The target is a bacterial methyltransferase type 11, or possibly one domain of it.

Target sequence: MDEMMRVLRPGGMIIIFETMGTGYETPNPPEFLKPYYDELVQEYGFSHKWIRTDYQFDNTLQAEQLTRFFFSDELADRVASRKLVQLPECAGVWWLQL

Starting minibinder: MYRLTMRFRLNAAGEYVLEVETFRDVPGEAPAWSFTFVVPPGVDAVELRQRVTELIRELRESDDPNARALQLFSSPIEQMLDVVEELLNQ

Structure prediction before any mutation:
């Protein structure tokens, strides 16, 4: 029942997801993105919250290799040294009902 | 460092447009890659998730190693879709 109530409708809502910090368990957004986030809320009136959208890996080798390729040597070394198959990610959610 | 950006909206025809892009952390730089889903009007949330799941499977099974690497974004995308469903039902 509830799934059927989620049928997609015209009229529109804008939803934006953007990082608020890779490798962080709570928000630490990149400095160069902070003015953009402020503009979304202050100038355009977007609502905002944040969620965890952690990366999941099949094994520690994949975790290290993909983290090094996409993010940084520092994060990859952390993942490898701690033998992790997960990398924390904070994502901001901004939305505006049109 | 790369970052994932996702934008979701209905267009004038009532279709979902889901844009998924990755950028290097360099202001003003064009996306390293991007792709877009357009979902016809009347598609419910269960069908939308099924179509996104099919895309993720295609990336995982691709012969192109760069496409397979993009599957690391699958868990983030699934969690973002949970939020989209929540917001659309409020």
């Amino acid at each position: 029942m509830d799934e059927m109530m989620r049928v997609l409708r015209p009229g529109g809502m804008i939803i934006i997801f953007e990082t608020m910090g890779t490798g962080y368990e709570t928000p630490n957004p990149p400095e160069f993105l902070k003015p953009y986030y402020d503009e979304l809320v202050q100038e355009y009136g977007f609502s905002h919250k944040w969620i965890r959208t952690d990366y999941q890996f099949d094994n520690t080798l994949q975790a290290e290799q993909l983290t090094r390729f996409f993010f940084s040597d520092e994060l990859a070394d952390r993942v490898a040294s701690r033998k992790l198959v997960q990398l924390p990610e904070c994502a901001g959610v901004w939305w505006l009902q049109l | 460092m790369y970052r994932l950006t996702m934008r979701f909206r209905l267009n004038a025809a009532g279709e979902y447009v889901l844009e998924v892009e990755t950028f290097r952390d360099v202001p003003g730089e064009a996306p390293a890659w991007s792709f877009t889903f357009v979902v016809p009007p009347g598609v419910d949330a269960v069908e939308l998730r099924q179509r996104v799941t099919e895309l993720i499977r295609e990336l995982r099974e691709s012969d192109d190693p760069n496409a397979r690497a993009l599957q690391l974004f699958s868990s983030p995308i699934e969690q973002m879709l949970d939020v989209v469903e929540e917001l659309l039902n409020q």

All structures and binding outcomes here are computed predictions, not measurements.

## Trial 1: L10R and L88P

Substituting L10R and L88P makes a poorer predicted binder than the starting design, which remains the baseline (the best design so far). In the binder's first strand, Leu10 rests against target Gly12, whereas Arg10 makes a backbone hydrogen bond with target Met13. In the binder's second helix, Leu88 packs against Met13, which Pro88 only grazes. Proline lacks the backbone NH that a helix needs and is a plausible culprit, but the two changes are not separated.

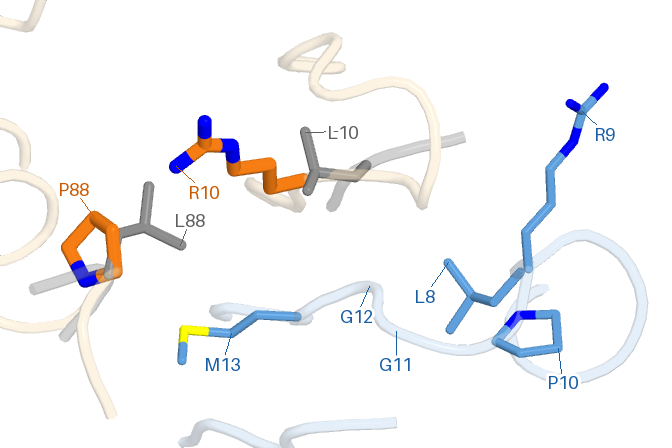
L10R and L88P beside target Leu8 through Met13, with old side chains gray, new ones orange and target residues blue. The close-ups each come from a single predicted structure, whose polar contacts are dashed; the text follows the consensus of the predictions, so the two can differ.

## Trial 2: Q90Y

Q90Y leaves predicted binding about the same and is not kept. The binder's last residue, Gln90, only brushes target Met13 and Trp95, and tyrosine finds no lasting contact. An aromatic ring probably has little to offer on a loose chain end.

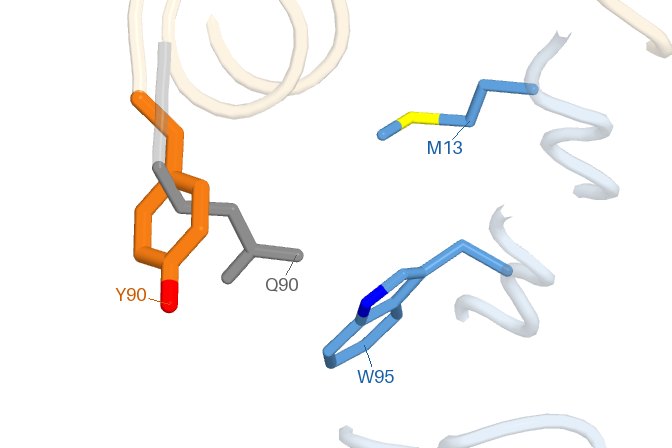
Q90Y with target Met13 and Trp95.

## Trial 3: F8M and L87Y

With F8M and L87Y, the design ranks about level with the baseline, which stays. Binder Met8 preserves both the backbone hydrogen bond and the packing that Phe8 has with target Ile15. On the helix, Tyr87 keeps Ile15 but exchanges target Trp95 for Met13. Binder Ser75 gains a hydrogen bond to the backbone of target Asp54, while binder Val83 and Val84 lose some hydrophobic packing, so gains and losses may cancel.

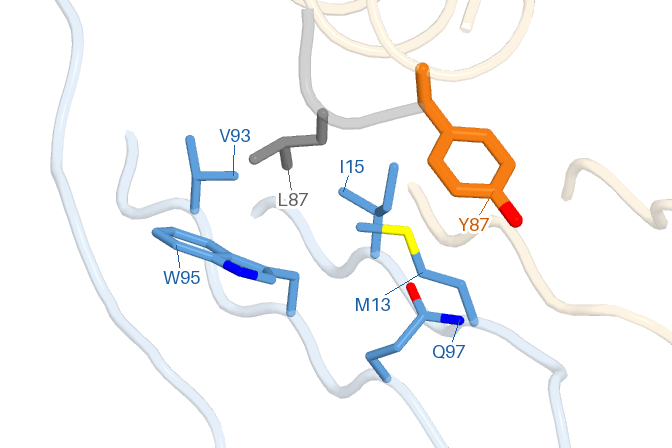
L87Y with target Met13, Ile15, Val93 and Trp95.

## Trial 4: L4H and R9F

The predicted effect of L4H with R9F, both in the first strand, is negative, and the pair is dropped. Binder Leu4 lightly touches target Phe17, Glu18 and Thr19, whereas His4 packs and hydrogen bonds with target Tyr55. Phe9 retains the contact of Arg9 with target Ile14 and adds target Leu8. New backbone hydrogen bonds also appear farther along the binder. These apparent gains do not explain the decline.

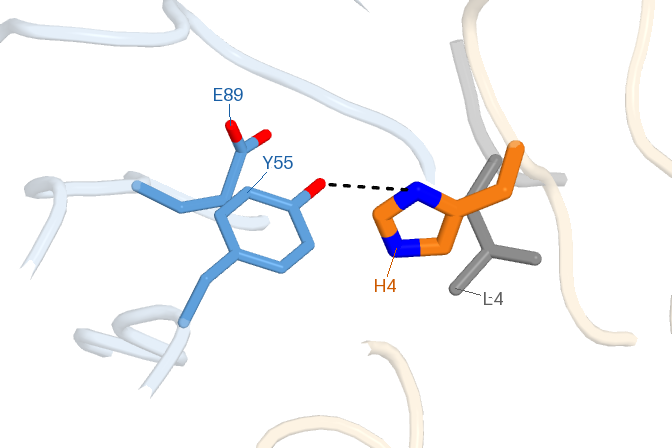
L4H with target Tyr55 and Glu89.

## Trial 5: F73I

F73I is expected to give a weaker binder, so Phe73 stays. From the second helix, its ring packs against target Tyr55 and Phe70, and isoleucine holds on to neither. Both side chains are hydrophobic, which suggests that this aromatic patch needs the reach or flat face of a ring.

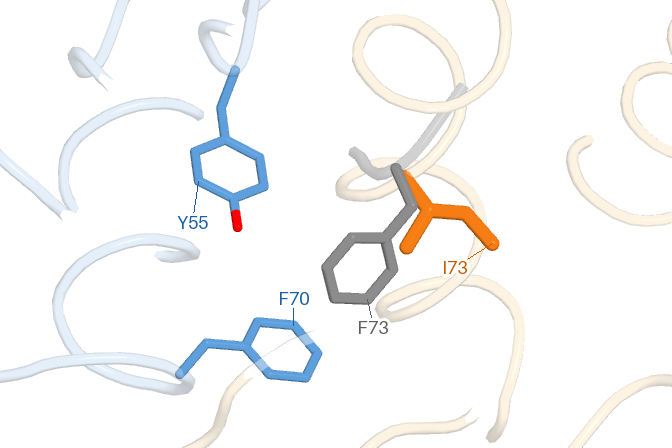
F73I with target Tyr55 and Phe70.

## Trial 6: L87I

L87I makes no real difference to the ranking and is set aside. Near the end of the helix, Ile87 keeps the contacts of Leu87 with target Ile15 and Trp95 and adds Met13, while binder Thr5 loses its packing against target Glu18. This hydrophobic surface seems to accept either side-chain shape.

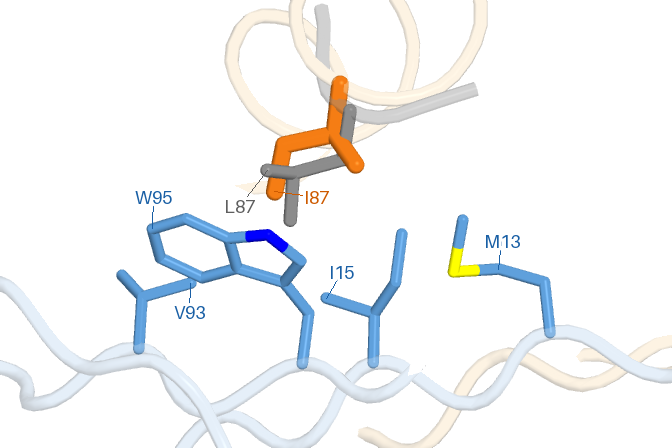
L87I with target Met13, Ile15, Val93 and Trp95.

## Trial 7: L88E

Predicted binding holds steady with L88E, and the baseline is unchanged. Binder Leu88 lies against target Met13, but glutamate has no persistent partner, so that contact appears dispensable. Since the position tolerates a charge, any harm from proline in trial 1 would more likely involve the helix backbone than the missing leucine.

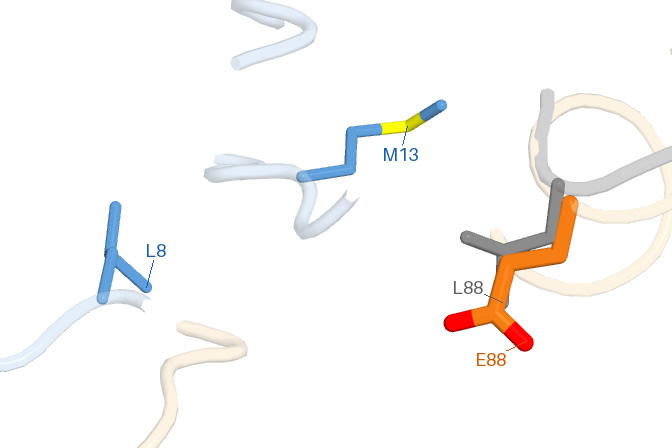
L88E with target Leu8 and Met13.

## Trial 8: L72S and E85Y

Together, L72S and E85Y rank about the same as the baseline and are not adopted. Binder Leu72 nestles among target Tyr55, Phe57, Phe70 and Phe71, while the small, polar serine only skims that region. Farther along the helix, Glu85 has a glancing contact with target Arg6, and Tyr85 has no stable one. Binder Val83 also loses target Ile51. The contacts do not explain why giving up so much packing costs so little.

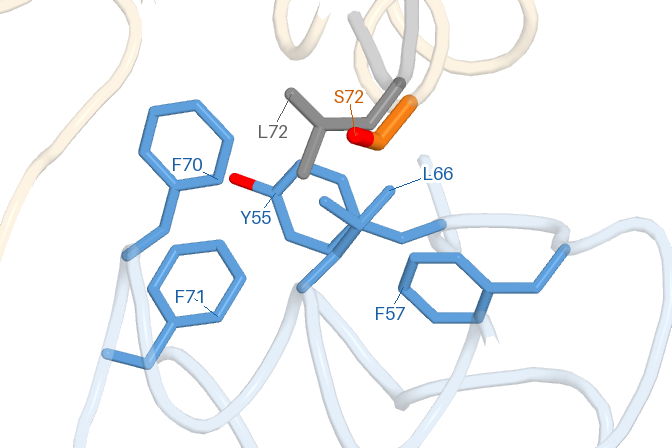
L72S with target Tyr55, Phe57, Leu66, Phe70 and Phe71.

## Trial 9: M6L and P76L

Combining M6L with P76L is predicted to diminish binding sharply, and both are discarded. In the first strand, Leu6 keeps the backbone hydrogen bond to target Phe17 but loses the packing that Met6 supplies. In the helix, Pro76 sits against target Thr53 and Tyr55, whereas Leu76 contacts only Thr53.

The binder shifts on the target, and its Thr5, Ser75 and Met80 lose packing against Glu18, Gln56 and Thr53, respectively. A longer side chain at 76 may push the helix out of place, though this trial alone cannot assign the blame.

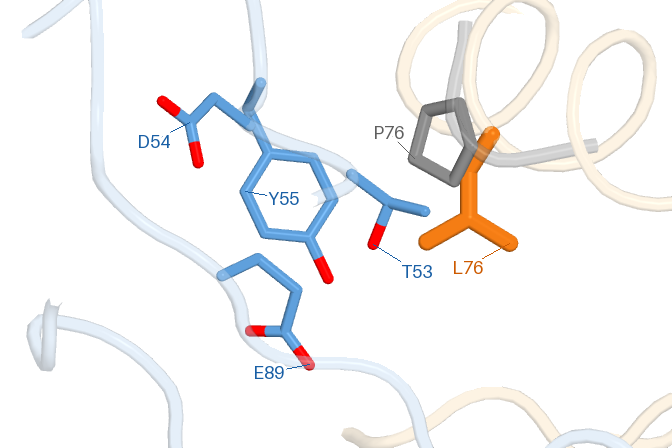
P76L with target Thr53, Asp54, Tyr55 and Glu89.

## Trial 10: N89E

N89E yields neither a better nor a poorer predicted binder and is not carried forward. At the end of the helix, Asn89 just reaches target Met5 and Arg6. Glutamate could in principle pair with that arginine, but it forms no steady contact.

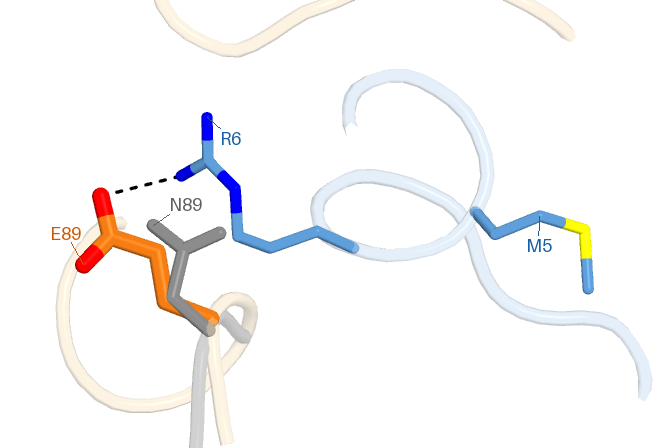
N89E with target Met5 and Arg6.

## Trial 11: V84M

V84M is predicted to boost binding and becomes the new baseline. On the helix, Val84 packs against target Ile15 and Phe17, while Met84 packs against Phe17 alone. Elsewhere, binder Met1 reaches target Thr22, binder Tyr16 reaches target Gly12, and binder Gln79 hydrogen bonds to the backbone of target Asp54. The contact of binder Ser75 with target Gln56 is lost, as is the salt bridge from binder Glu86 to target Lys49.

The longer, flexible methionine may fit the Phe17 ring better and let the binder settle differently. Evidently the salt bridge is not essential in the predictions.

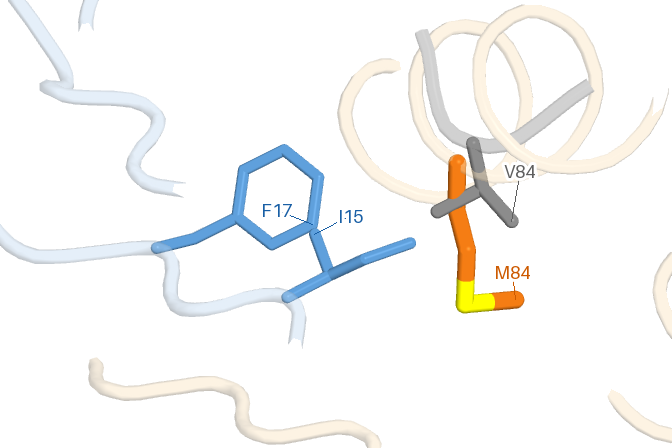
V84M with target Ile15 and Phe17.

## Trial 12: M6L

On its own, M6L ranks level with the new baseline, so Met6 is retained. This time binder Leu6 keeps both the backbone hydrogen bond and the packing with target Phe17, although binder Met1 and Tyr16 lose contacts. That points toward P76L, or the combination, as the problem in trial 9, with the caveat that the baseline has since changed.

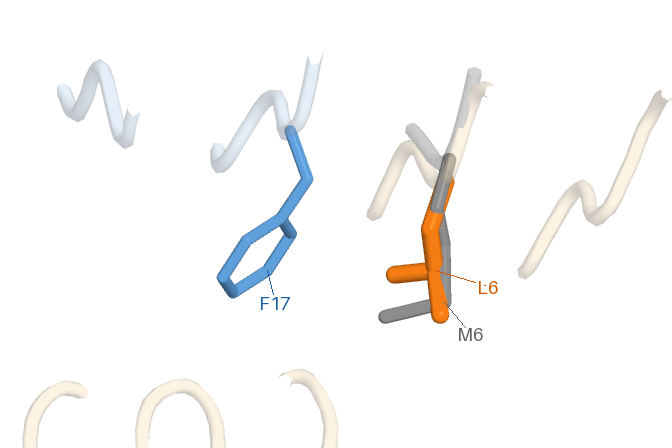
M6L with target Phe17.

## Trial 13: A69V and M80Q

The design with A69V and M80Q, both in the second helix, ranks higher and takes over as the baseline, with Met84 still in place. Val69 packs against target Phe70 as alanine does, but offers more hydrophobic surface. Gln80 keeps the contact of Met80 with target Phe17 and gives up Thr53. Glutamine is similar in length to methionine, so it can plausibly lie along the ring despite its polar tip.

Binder Tyr16 gains a hydrogen bond to the backbone of target Met13, while binder Phe73 loses Phe70 and binder Gln79 loses its bond to Asp54. Neither substitution is tested alone, so the credit belongs to the pair.

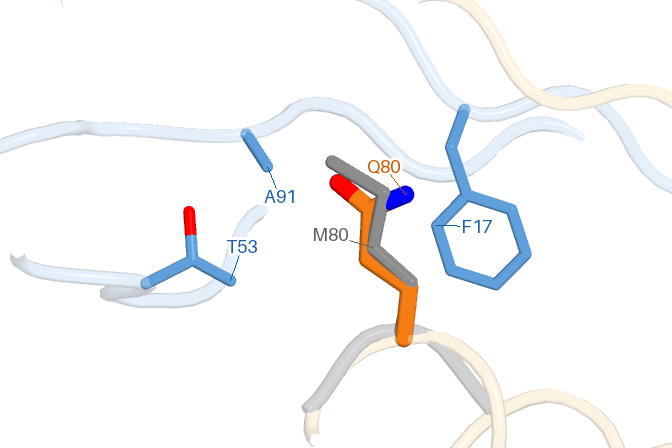
M80Q with target Phe17, Thr53 and Ala91.

## Trial 14: F8Y

F8Y has a neutral predicted effect and is left out. Binder Tyr8 maintains the backbone hydrogen bond and packing with target Ile15 and also reaches Met13. Possibly offsetting this, binder Arg9 loses target Ile14, and binder Tyr16 loses target Leu8 and its bond to the backbone of target Arg9. Phenylalanine, methionine and tyrosine all preserve the strand pairing here.

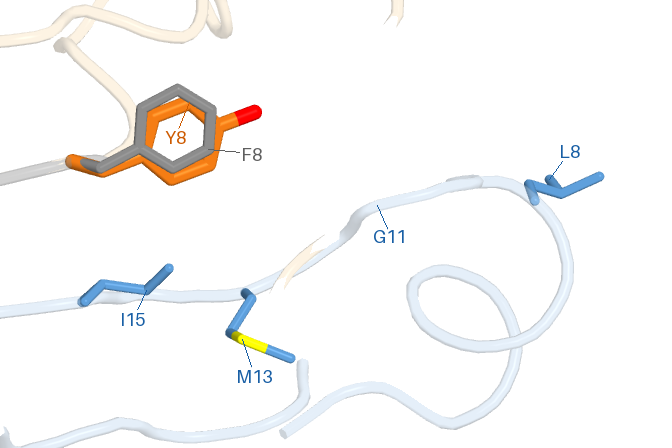
F8Y with target Leu8, Gly11, Met13 and Ile15.

## Trial 15: Q79R and M84V

Pairing Q79R with the reversion M84V leaves the ranking essentially where it is, so the baseline keeps Gln79 and Met84. The longer Arg79 adds target Ile51 to the existing Thr53 contact. Val84 regains target Ile15 alongside Phe17, and binder Leu88 loses target Met13. Arginine may compensate for the loss of methionine, or Met84 may matter less once Val69 and Gln80 are present.

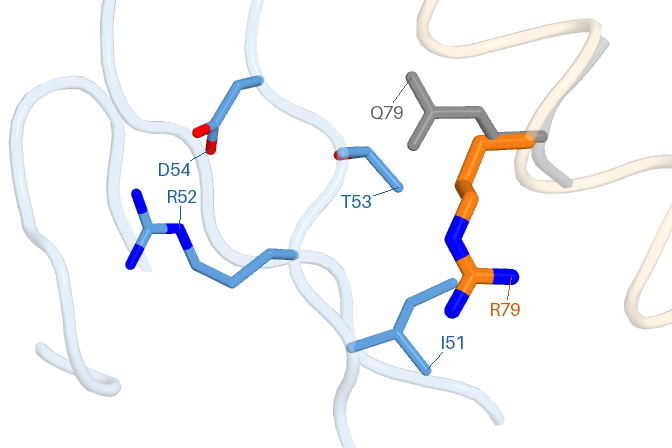
Q79R with target Ile51, Arg52, Thr53 and Asp54.

## Trial 16: S75H

With S75H, expected binding strength is much the same, and serine stays. On the helix, Ser75 only grazes target Asp54 and Gln56. The larger histidine packs against Gln56, and binder Gln79 gains a hydrogen bond to the backbone of target Arg52. Extra contacts with this polar stretch seem to be worth little.

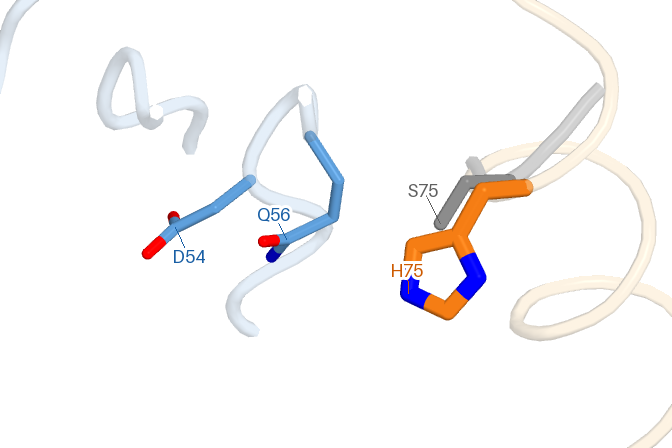
S75H with target Asp54 and Gln56.

## Trial 17: M6W

M6W makes a far poorer predicted binder and is rejected. Binder Met6 packs and forms a backbone hydrogen bond with target Phe17, but Trp6 scarcely touches it. The binder moves, and its Thr5, Phe8 and Tyr16 lose packing against target Glu18, Ile15 and Leu8, respectively, although Met84 picks up Ile15. The rigid indole is probably too bulky for a site that accommodates methionine or leucine, and pries the paired strands apart.

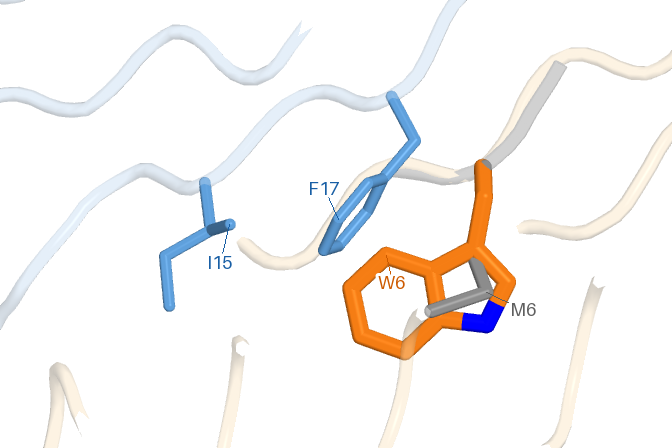
M6W with target Ile15 and Phe17.

## Trial 18: M6L and V39T

M6L together with V39T ranks lower, and the baseline stands. Binder Leu6 again preserves both interactions with target Phe17. In a binder loop, Val39 faintly touches target Leu8, while Thr39 makes no sustained contact. Binder Leu72 and Ser75 gain packing, but binder Arg9 loses target Ile14 and binder Tyr16 loses its bond to the Met13 backbone. Because M6L alone is neutral in trial 12, the more polar threonine is the likelier cause, though that comparison uses an earlier baseline.

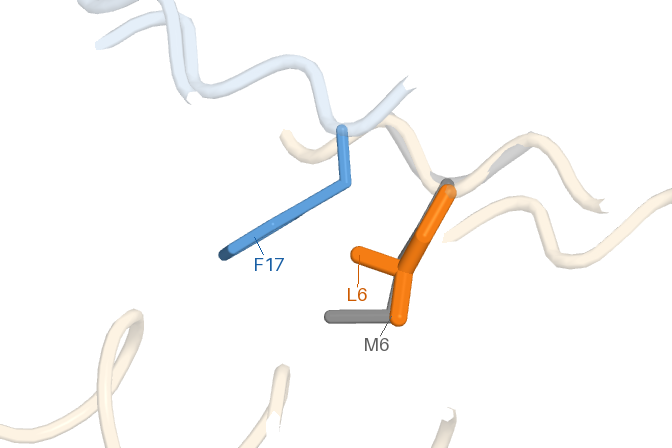
M6L with target Phe17.

## The final design and what the target favors

The best design is the one from trial 13, carrying A69V, M80Q and V84M. It ranks far higher than the starting design, and its interface is predicted with confidence.

Final sequence: MYRLTMRFRLNAAGEYVLEVETFRDVPGEAPAWSFTFVVPPGVDAVELRQRVTELIRELRESDDPNARVLQLFSSPIEQQLDVMEELLNQ

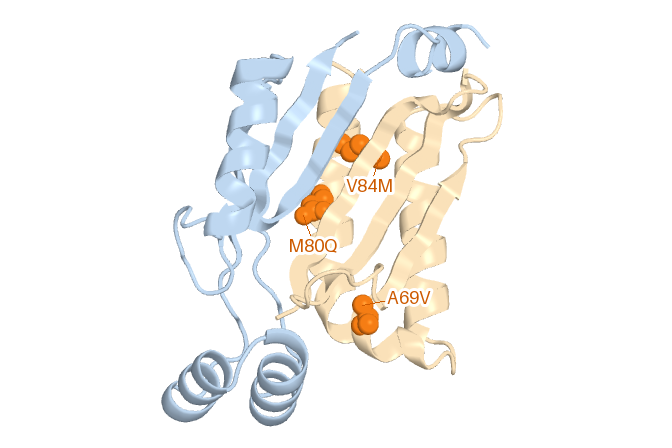
The final complex, with the target pale blue, the binder pale orange and side chains that differ from the start as orange spheres.

The predictions favor a binder strand that pairs with the target's strand, through backbone hydrogen bonds from positions 6 and 8 to Phe17 and Ile15. Position 6 suits a medium-sized hydrophobic residue, methionine or leucine, while position 8 accepts phenylalanine or tyrosine, and methionine in the one pairing tried. Binder Arg3 and Thr5 supply a salt bridge and a hydrogen bond to target Glu18, and the backbone of binder Tyr2 bonds to target Phe70, though none of these is tested by substitution.

Alongside the strand, the predictions favor a helix that covers the target's hydrophobic surfaces. Binder Val69, Leu72, Phe73 and Pro76 meet the aromatic patch around Tyr55, Phe70 and Phe71, with the clearest evidence for keeping the ring at 73. Gln80, Val83 and Met84 lie against Phe17, where long, flexible side chains at 80 and 84 feature in the improvements. Leucine or isoleucine at 87 covers Ile15 and Trp95.

The changes to avoid are tryptophan at 6 and isoleucine at 73. Leucine at 76, proline at 88, threonine at 39, arginine at 10 and the His4 and Phe9 pair are also suspect, although each appears only in combination. Single substitutions at 75 and 88 through 90 bring no predicted gain, even when they add contacts.